Substitutions in a minibinder against a Corynebacterium AMIN-like domain-containing (lipo)protein

Target sequence: MIPIGMIVGNYDDYDQVTINFAGTNTPEWTAEYIDNPTQQGSGRPIKYDGDHALNLYIKNVAMPFEVGRDDPNLSPVPGIGSAVSEVRSGGTFEGQAQFVIGLKDSKHPYKVHTEQNPTRLIIDVQH

Starting binder: SNGILKLPDVDGHTYAVDFASDRDAVTYLRDVAEKMRKLPPSESRSESIARVERAIAEYEAKLAQ

Every structure and outcome here came from computer prediction, and none was measured in an experiment.

1. We began with two substitutions in the binder, P to F at position 8 and D to Y at position 18. P8, in a loop, had no steady target contact. D18, on the binder's strand, paired backbones with target M6, lay against target S75 and hydrogen-bonded to that serine's backbone. The mutant ranked worse than its parent, the best design so far. It could not be placed confidently on the target, and neither substitution could be singled out.

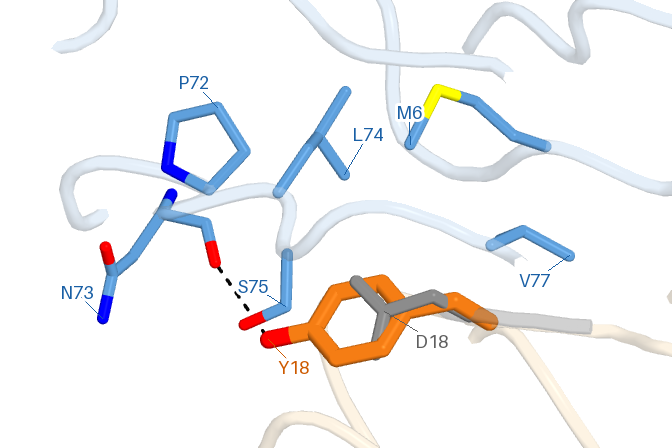
D to Y at position 18, with the old side chain gray, the new one orange, and target residues including M6 and S75 blue. Here and below, any dashes link polar atoms that lie close in one sampled model; the text follows the consensus of the predictions, so the two can differ.

2. The next mutant combined T to I at position 14 with D to Y at position 18. Both sat on the strand, T14 against target I80 and D18 beside target M6 and S75. Predicted affinity was lower. No reliable binding mode emerged, and suspicion fell on the tyrosine shared with the first mutant.

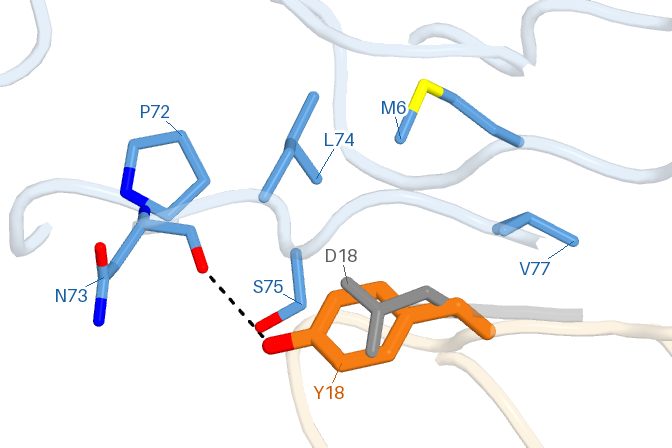
D to Y at position 18, near target M6, S75 and V77.

3. V to I at position 10 enlarged a binder loop residue that had no lasting contact with the target. The ranking was essentially unchanged, and the parent stayed. Isoleucine found no partner either, which probably explained the indifference.

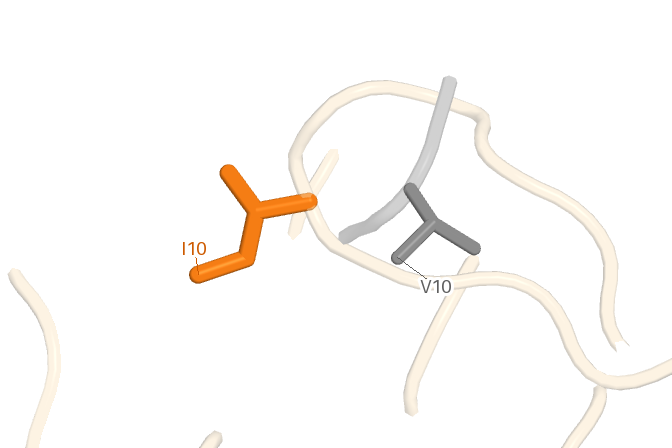
V to I at position 10, with the old binder laid onto the new pose and no target residue close enough to draw.

4. D to S at position 24 altered the binder's first helix, where D24 rested against target I4 and formed a salt bridge with target R69. This was expected to hurt. The complex became uncertain, plausibly because a short, neutral serine could not replace the charge pair.

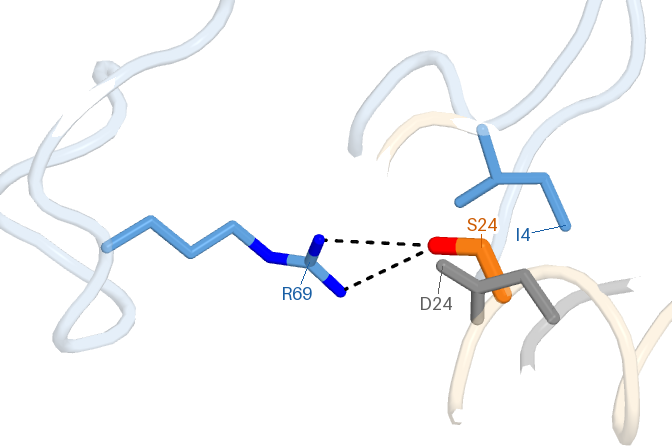
D to S at position 24, with target I4 and R69.

5. D to L at position 24 put a hydrophobic side chain in place of the same partner of target I4 and R69. The mutant ranked worse and had no dependable pose. With neither serine nor leucine able to stand in, the aspartate's negative charge seemed to matter.

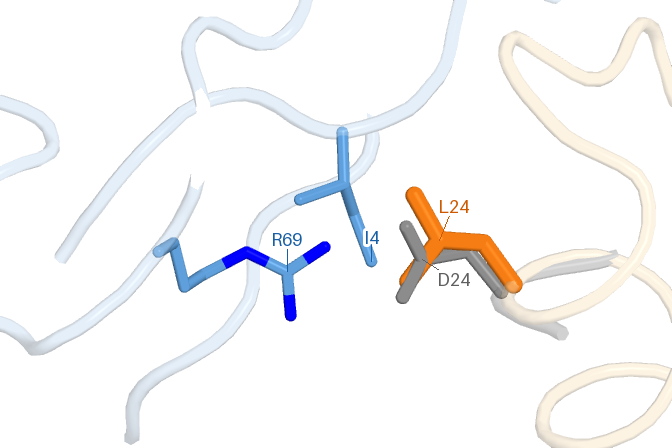
D to L at position 24, laid onto the parent's pose beside target I4 and R69.

6. Here D to Y at position 18 came with S to A at position 46. D18 met target M6 and S75, while S46, in the binder's second helix, had no regular target partner. Predicted affinity was lower, and the binder's placement was unresolved. Tyrosine had now fared poorly with three different companions, making it the likely cause.

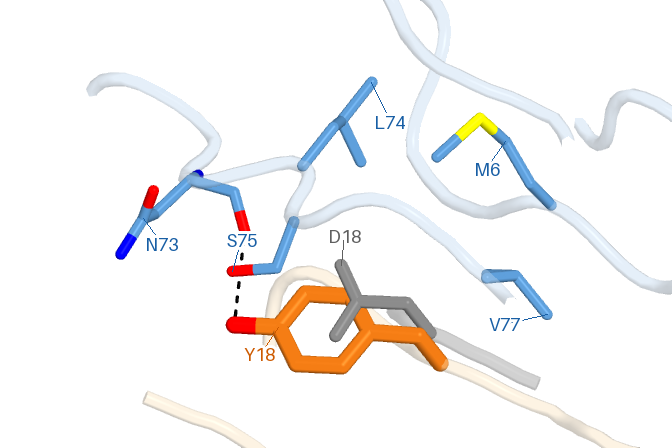
D to Y at position 18, among target M6, N73, L74, S75 and V77.

7. T to R at position 14 replaced the strand residue that leaned on target I80. The substitution was expected to hurt. There was no trustworthy pose to inspect, but a long, charged side chain may have been a poor neighbour for that hydrophobic residue.

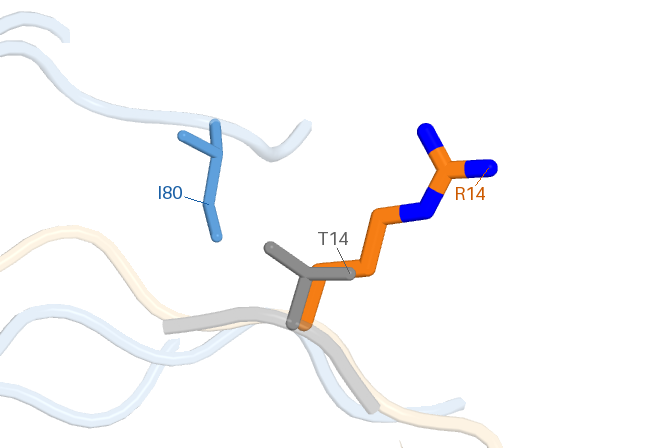
T to R at position 14, beside target I80.

8. F to Q at position 19 exchanged an aromatic ring on the strand, which lay against target I7, for a polar amide. Predicted affinity was higher, and this mutant became the parent. Q19 hydrogen-bonded to target N20. Elsewhere, binder I4 now touched target V77, and binder T14 paired backbones with target N10. The gain may have come from the new polar contact, or from the strand settling more easily without the ring.

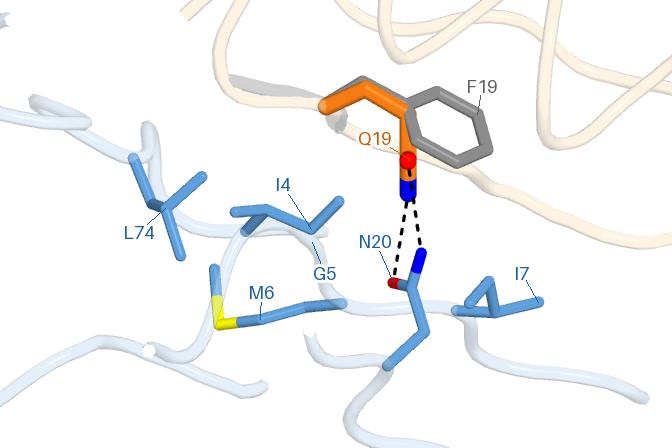
F to Q at position 19, with target residues including I7 and N20.

9. The next pair was T to I at position 14 and Y to L at position 28. T14 paired backbones with target N10, and Y28, on the first helix, touched target I7. The mutant ranked far better, and both substitutions were carried forward. Binder I14 kept the pairing, added a backbone hydrogen bond to target N10 and reached target I80, while binder G12 also bonded to N10. Binder L28 nestled against target I4, G5, M6, I7 and N20. Leucine probably fitted this strand surface better than the bulkier tyrosine, and isoleucine offered I80 a hydrophobic partner, but their contributions could not be separated.

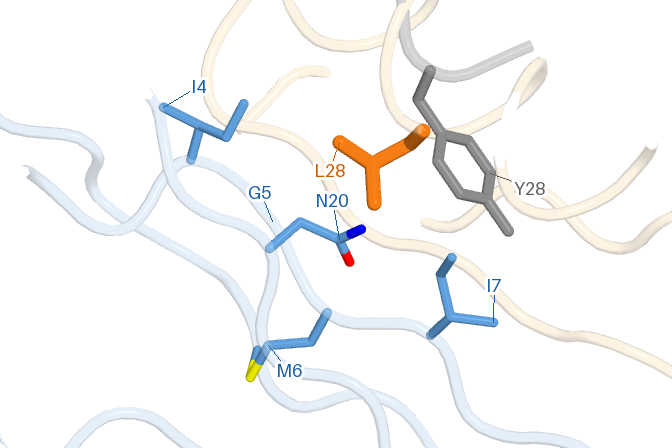
Y to L at position 28, with target I4, G5, M6, I7 and N20.

10. S to N at position 1 was paired with Q to D at position 19. Binder S1 made backbone hydrogen bonds with target P72 and N73, touched L74 and hydrogen-bonded to S75. In this parent, Q19 only grazed target I4, G5 and L74. Predicted affinity was far lower, with no convincing pose. A carboxylate near those nonpolar residues may have been costly, though disturbing the binder's N-terminus could also have been responsible.

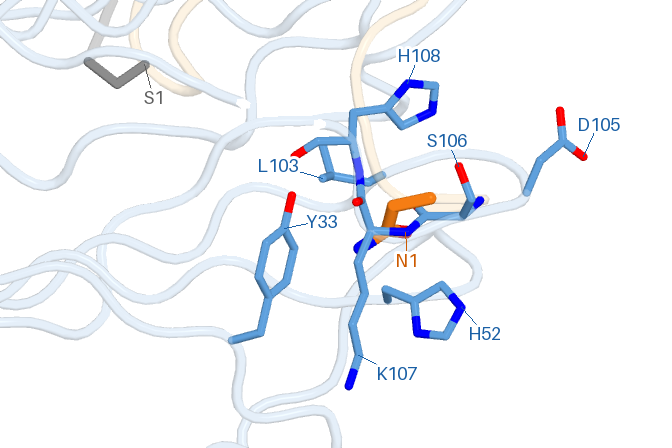
S to N at position 1, laid onto the parent's pose, with target residues including Y33, H52 and H108.

11. D to T at position 31 and K to N at position 38 both altered the first helix. D31 touched target I7, hydrogen-bonded to N20 and formed a salt bridge with R120, while binder K38 bridged to target E115. The mutant ranked about the same, so the parent was retained. Both bridges disappeared, but T31 kept the other contacts, and binder T27 and K35 now rested on target P118 and T18, respectively. Either the bridges contributed little or the new packing offset their loss.

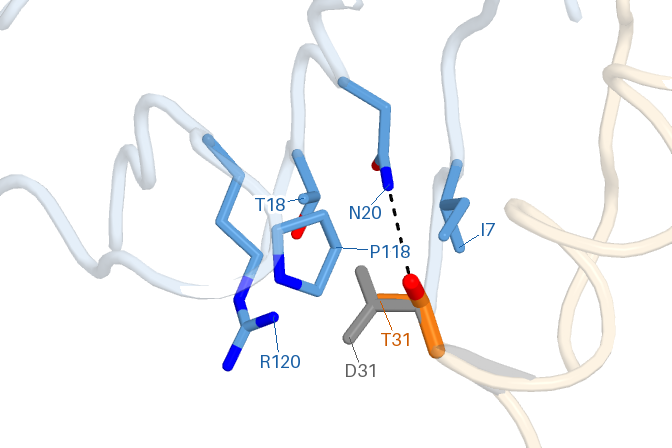
D to T at position 31, with target I7, T18, N20, P118 and R120.

12. D to Y at position 18 now appeared alone, replacing the strand's partner for target M6 and S75. It was expected to hurt greatly. Y18 kept the backbone pairing, hydrogen-bonded to the backbones of target P72, N73 and S75, and spread across that loop. Binder S1, however, lost its contacts with target P72, L74 and S75. The ring may have displaced the N-terminus, so a richer set of local contacts did not mean a better design.

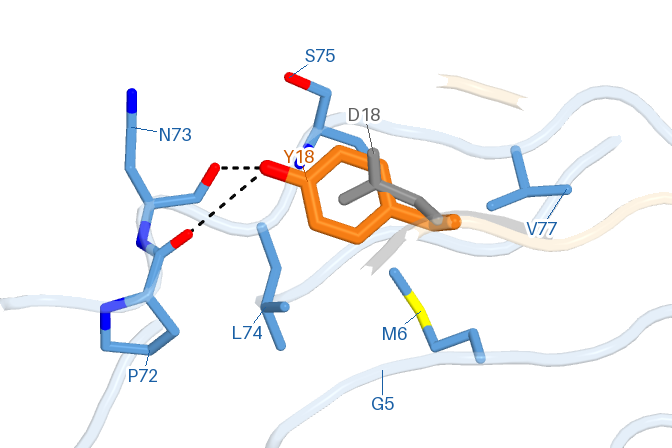
D to Y at position 18, with target residues including M6, P72, N73, L74 and S75.

13. Q to R at position 19 came with T to V at position 27. Q19 lightly brushed target I4, G5 and L74, and T27, on the first helix, lay against target I4. The mutant ranked better and became the parent. Both new residues kept the same partners, while binder S1 lost its backbone bond to target P72, so the contacts did not explain the gain. Valine may have suited the hydrophobic target I4, but neither substitution was tested alone.

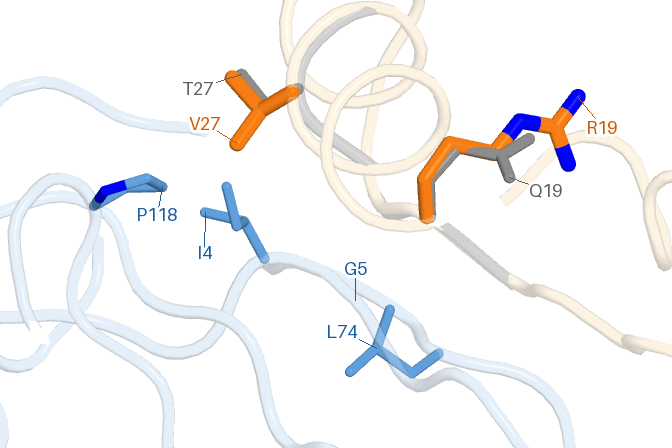
Q to R at position 19 and T to V at position 27, with target I4, G5, L74 and P118.

14. D to N at position 18 and V to N at position 32 introduced two amides. D18 engaged target M6 and S75, and V32, on the first helix, touched target I7. Predicted affinity was much lower. Binder N18 kept its hydrogen bonds but no longer packed against S75, N32 still met I7, and binder K35 gained packing with target T18. A polar amide against isoleucine was a plausible cost, as was losing the charge at position 18.

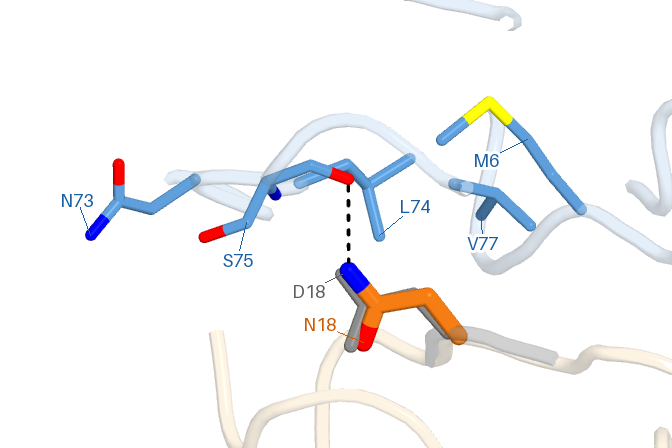
D to N at position 18, near target M6, L74 and S75.

15. V to Y at position 27 was combined with K to N at position 35, both in the first helix. V27 touched target I4, while K35 lay along target I7 and hydrogen-bonded to Q16 and T18. This mutant ranked far worse. Y27 made no steady contact, N35 only skimmed target Y11, and binder G12, H13 and I14 each lost a hydrogen bond to target N10. Tyrosine may have been too bulky, or asparagine too short to reach lysine's partners.

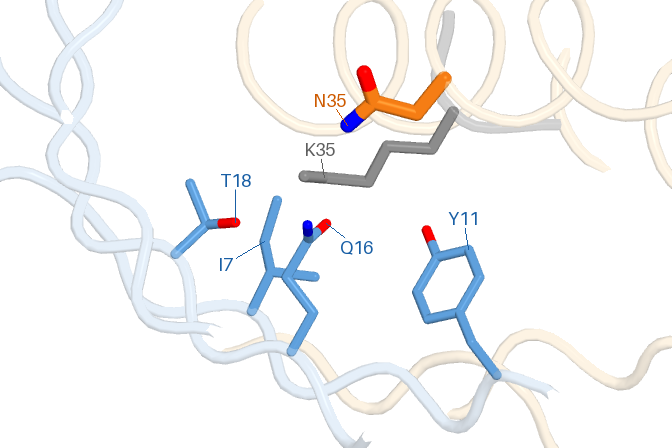
K to N at position 35, with target I7, Y11, Q16 and T18.

16. D to Y at position 18 was then made in the current parent, where D18 still met target M6 and S75. Predicted affinity was far lower. This time Y18 made only glancing contact with target M6 and V77, and the backbone pairing was gone. Binder S1, I4 and G12 also lost contacts with target S75, V77 and N10, respectively. The ring again seemed too large for this site.

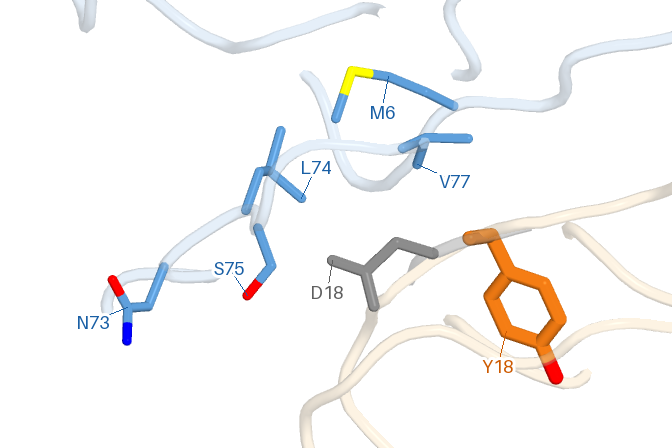
D to Y at position 18, beside target M6, S75 and V77.

17. Y to A at position 15 accompanied K to W at position 35. Y15, on the strand, rested on target G9 and Y11 and hydrogen-bonded to the latter, while K35 contacted target I7, Q16 and T18. The pair was expected to hurt severely, and no reliable complex emerged. Alanine presumably gave up the aromatic packing, and tryptophan was unlikely to reproduce lysine's hydrogen bonds, but either could have dominated.

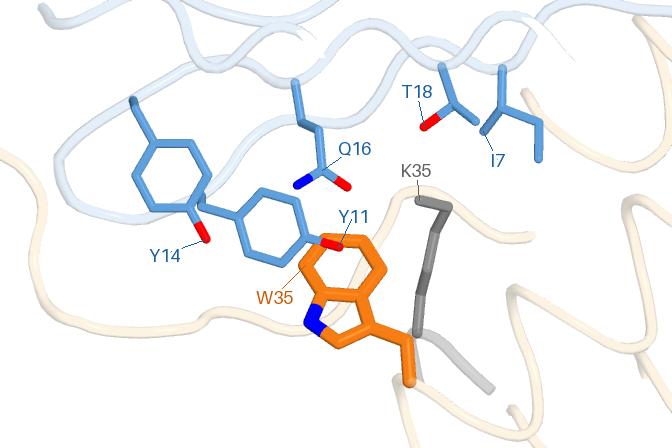
K to W at position 35, laid onto the parent's pose, with target I7, Y11, Y14, Q16 and T18.

The best design was mutant 13, which ranked far better than the start and had a confidently predicted interface. Overall, it carried T to I at position 14, F to R at position 19 (by way of Q), T to V at position 27 and Y to L at position 28.

Final binder: SNGILKLPDVDGHIYAVDRASDRDAVVLLRDVAEKMRKLPPSESRSESIARVERAIAEYEAKLAQ

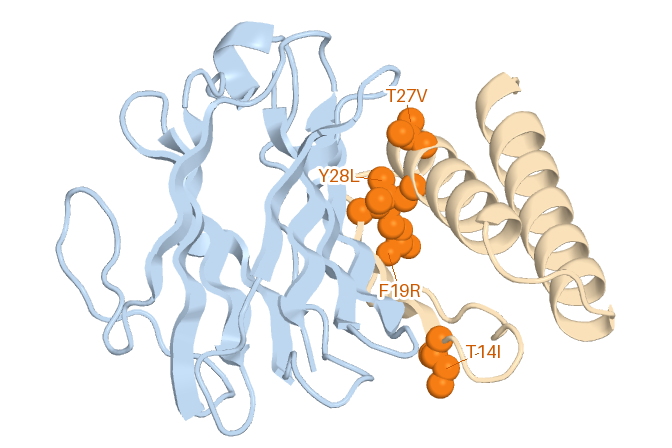
The final complex, with the target pale blue, the binder pale orange and the side chains that differ from the start as orange spheres.

So what did this target want? The predictions favored a binder strand whose backbone paired with target N10, V8, M6 and I4 through positions 14, 16, 18 and the adjoining loop position 20. Beside it, they favored a helix covering target I4 and I7 with modest hydrophobic side chains: V27, L28 and V32. Binder I14 met target I80, Y15 lay on target Y11, and the long K35 reached target Q16 and T18, although the evidence for all these side chains came from paired substitutions.

Single substitutions gave firmer advice. The predictions favored aspartate at binder position 24, facing target R69, aspartate over tyrosine at 18, and glutamine over phenylalanine at 19, while disfavoring arginine at 14. Paired substitutions suggested that arginine was acceptable at 19 and that the salt bridges from 31 and 38 were dispensable. More tentatively, they argued against aspartate at 19, large rings at 27 or 35, alanine at 15, and asparagine at 1, 18, 32 or 35.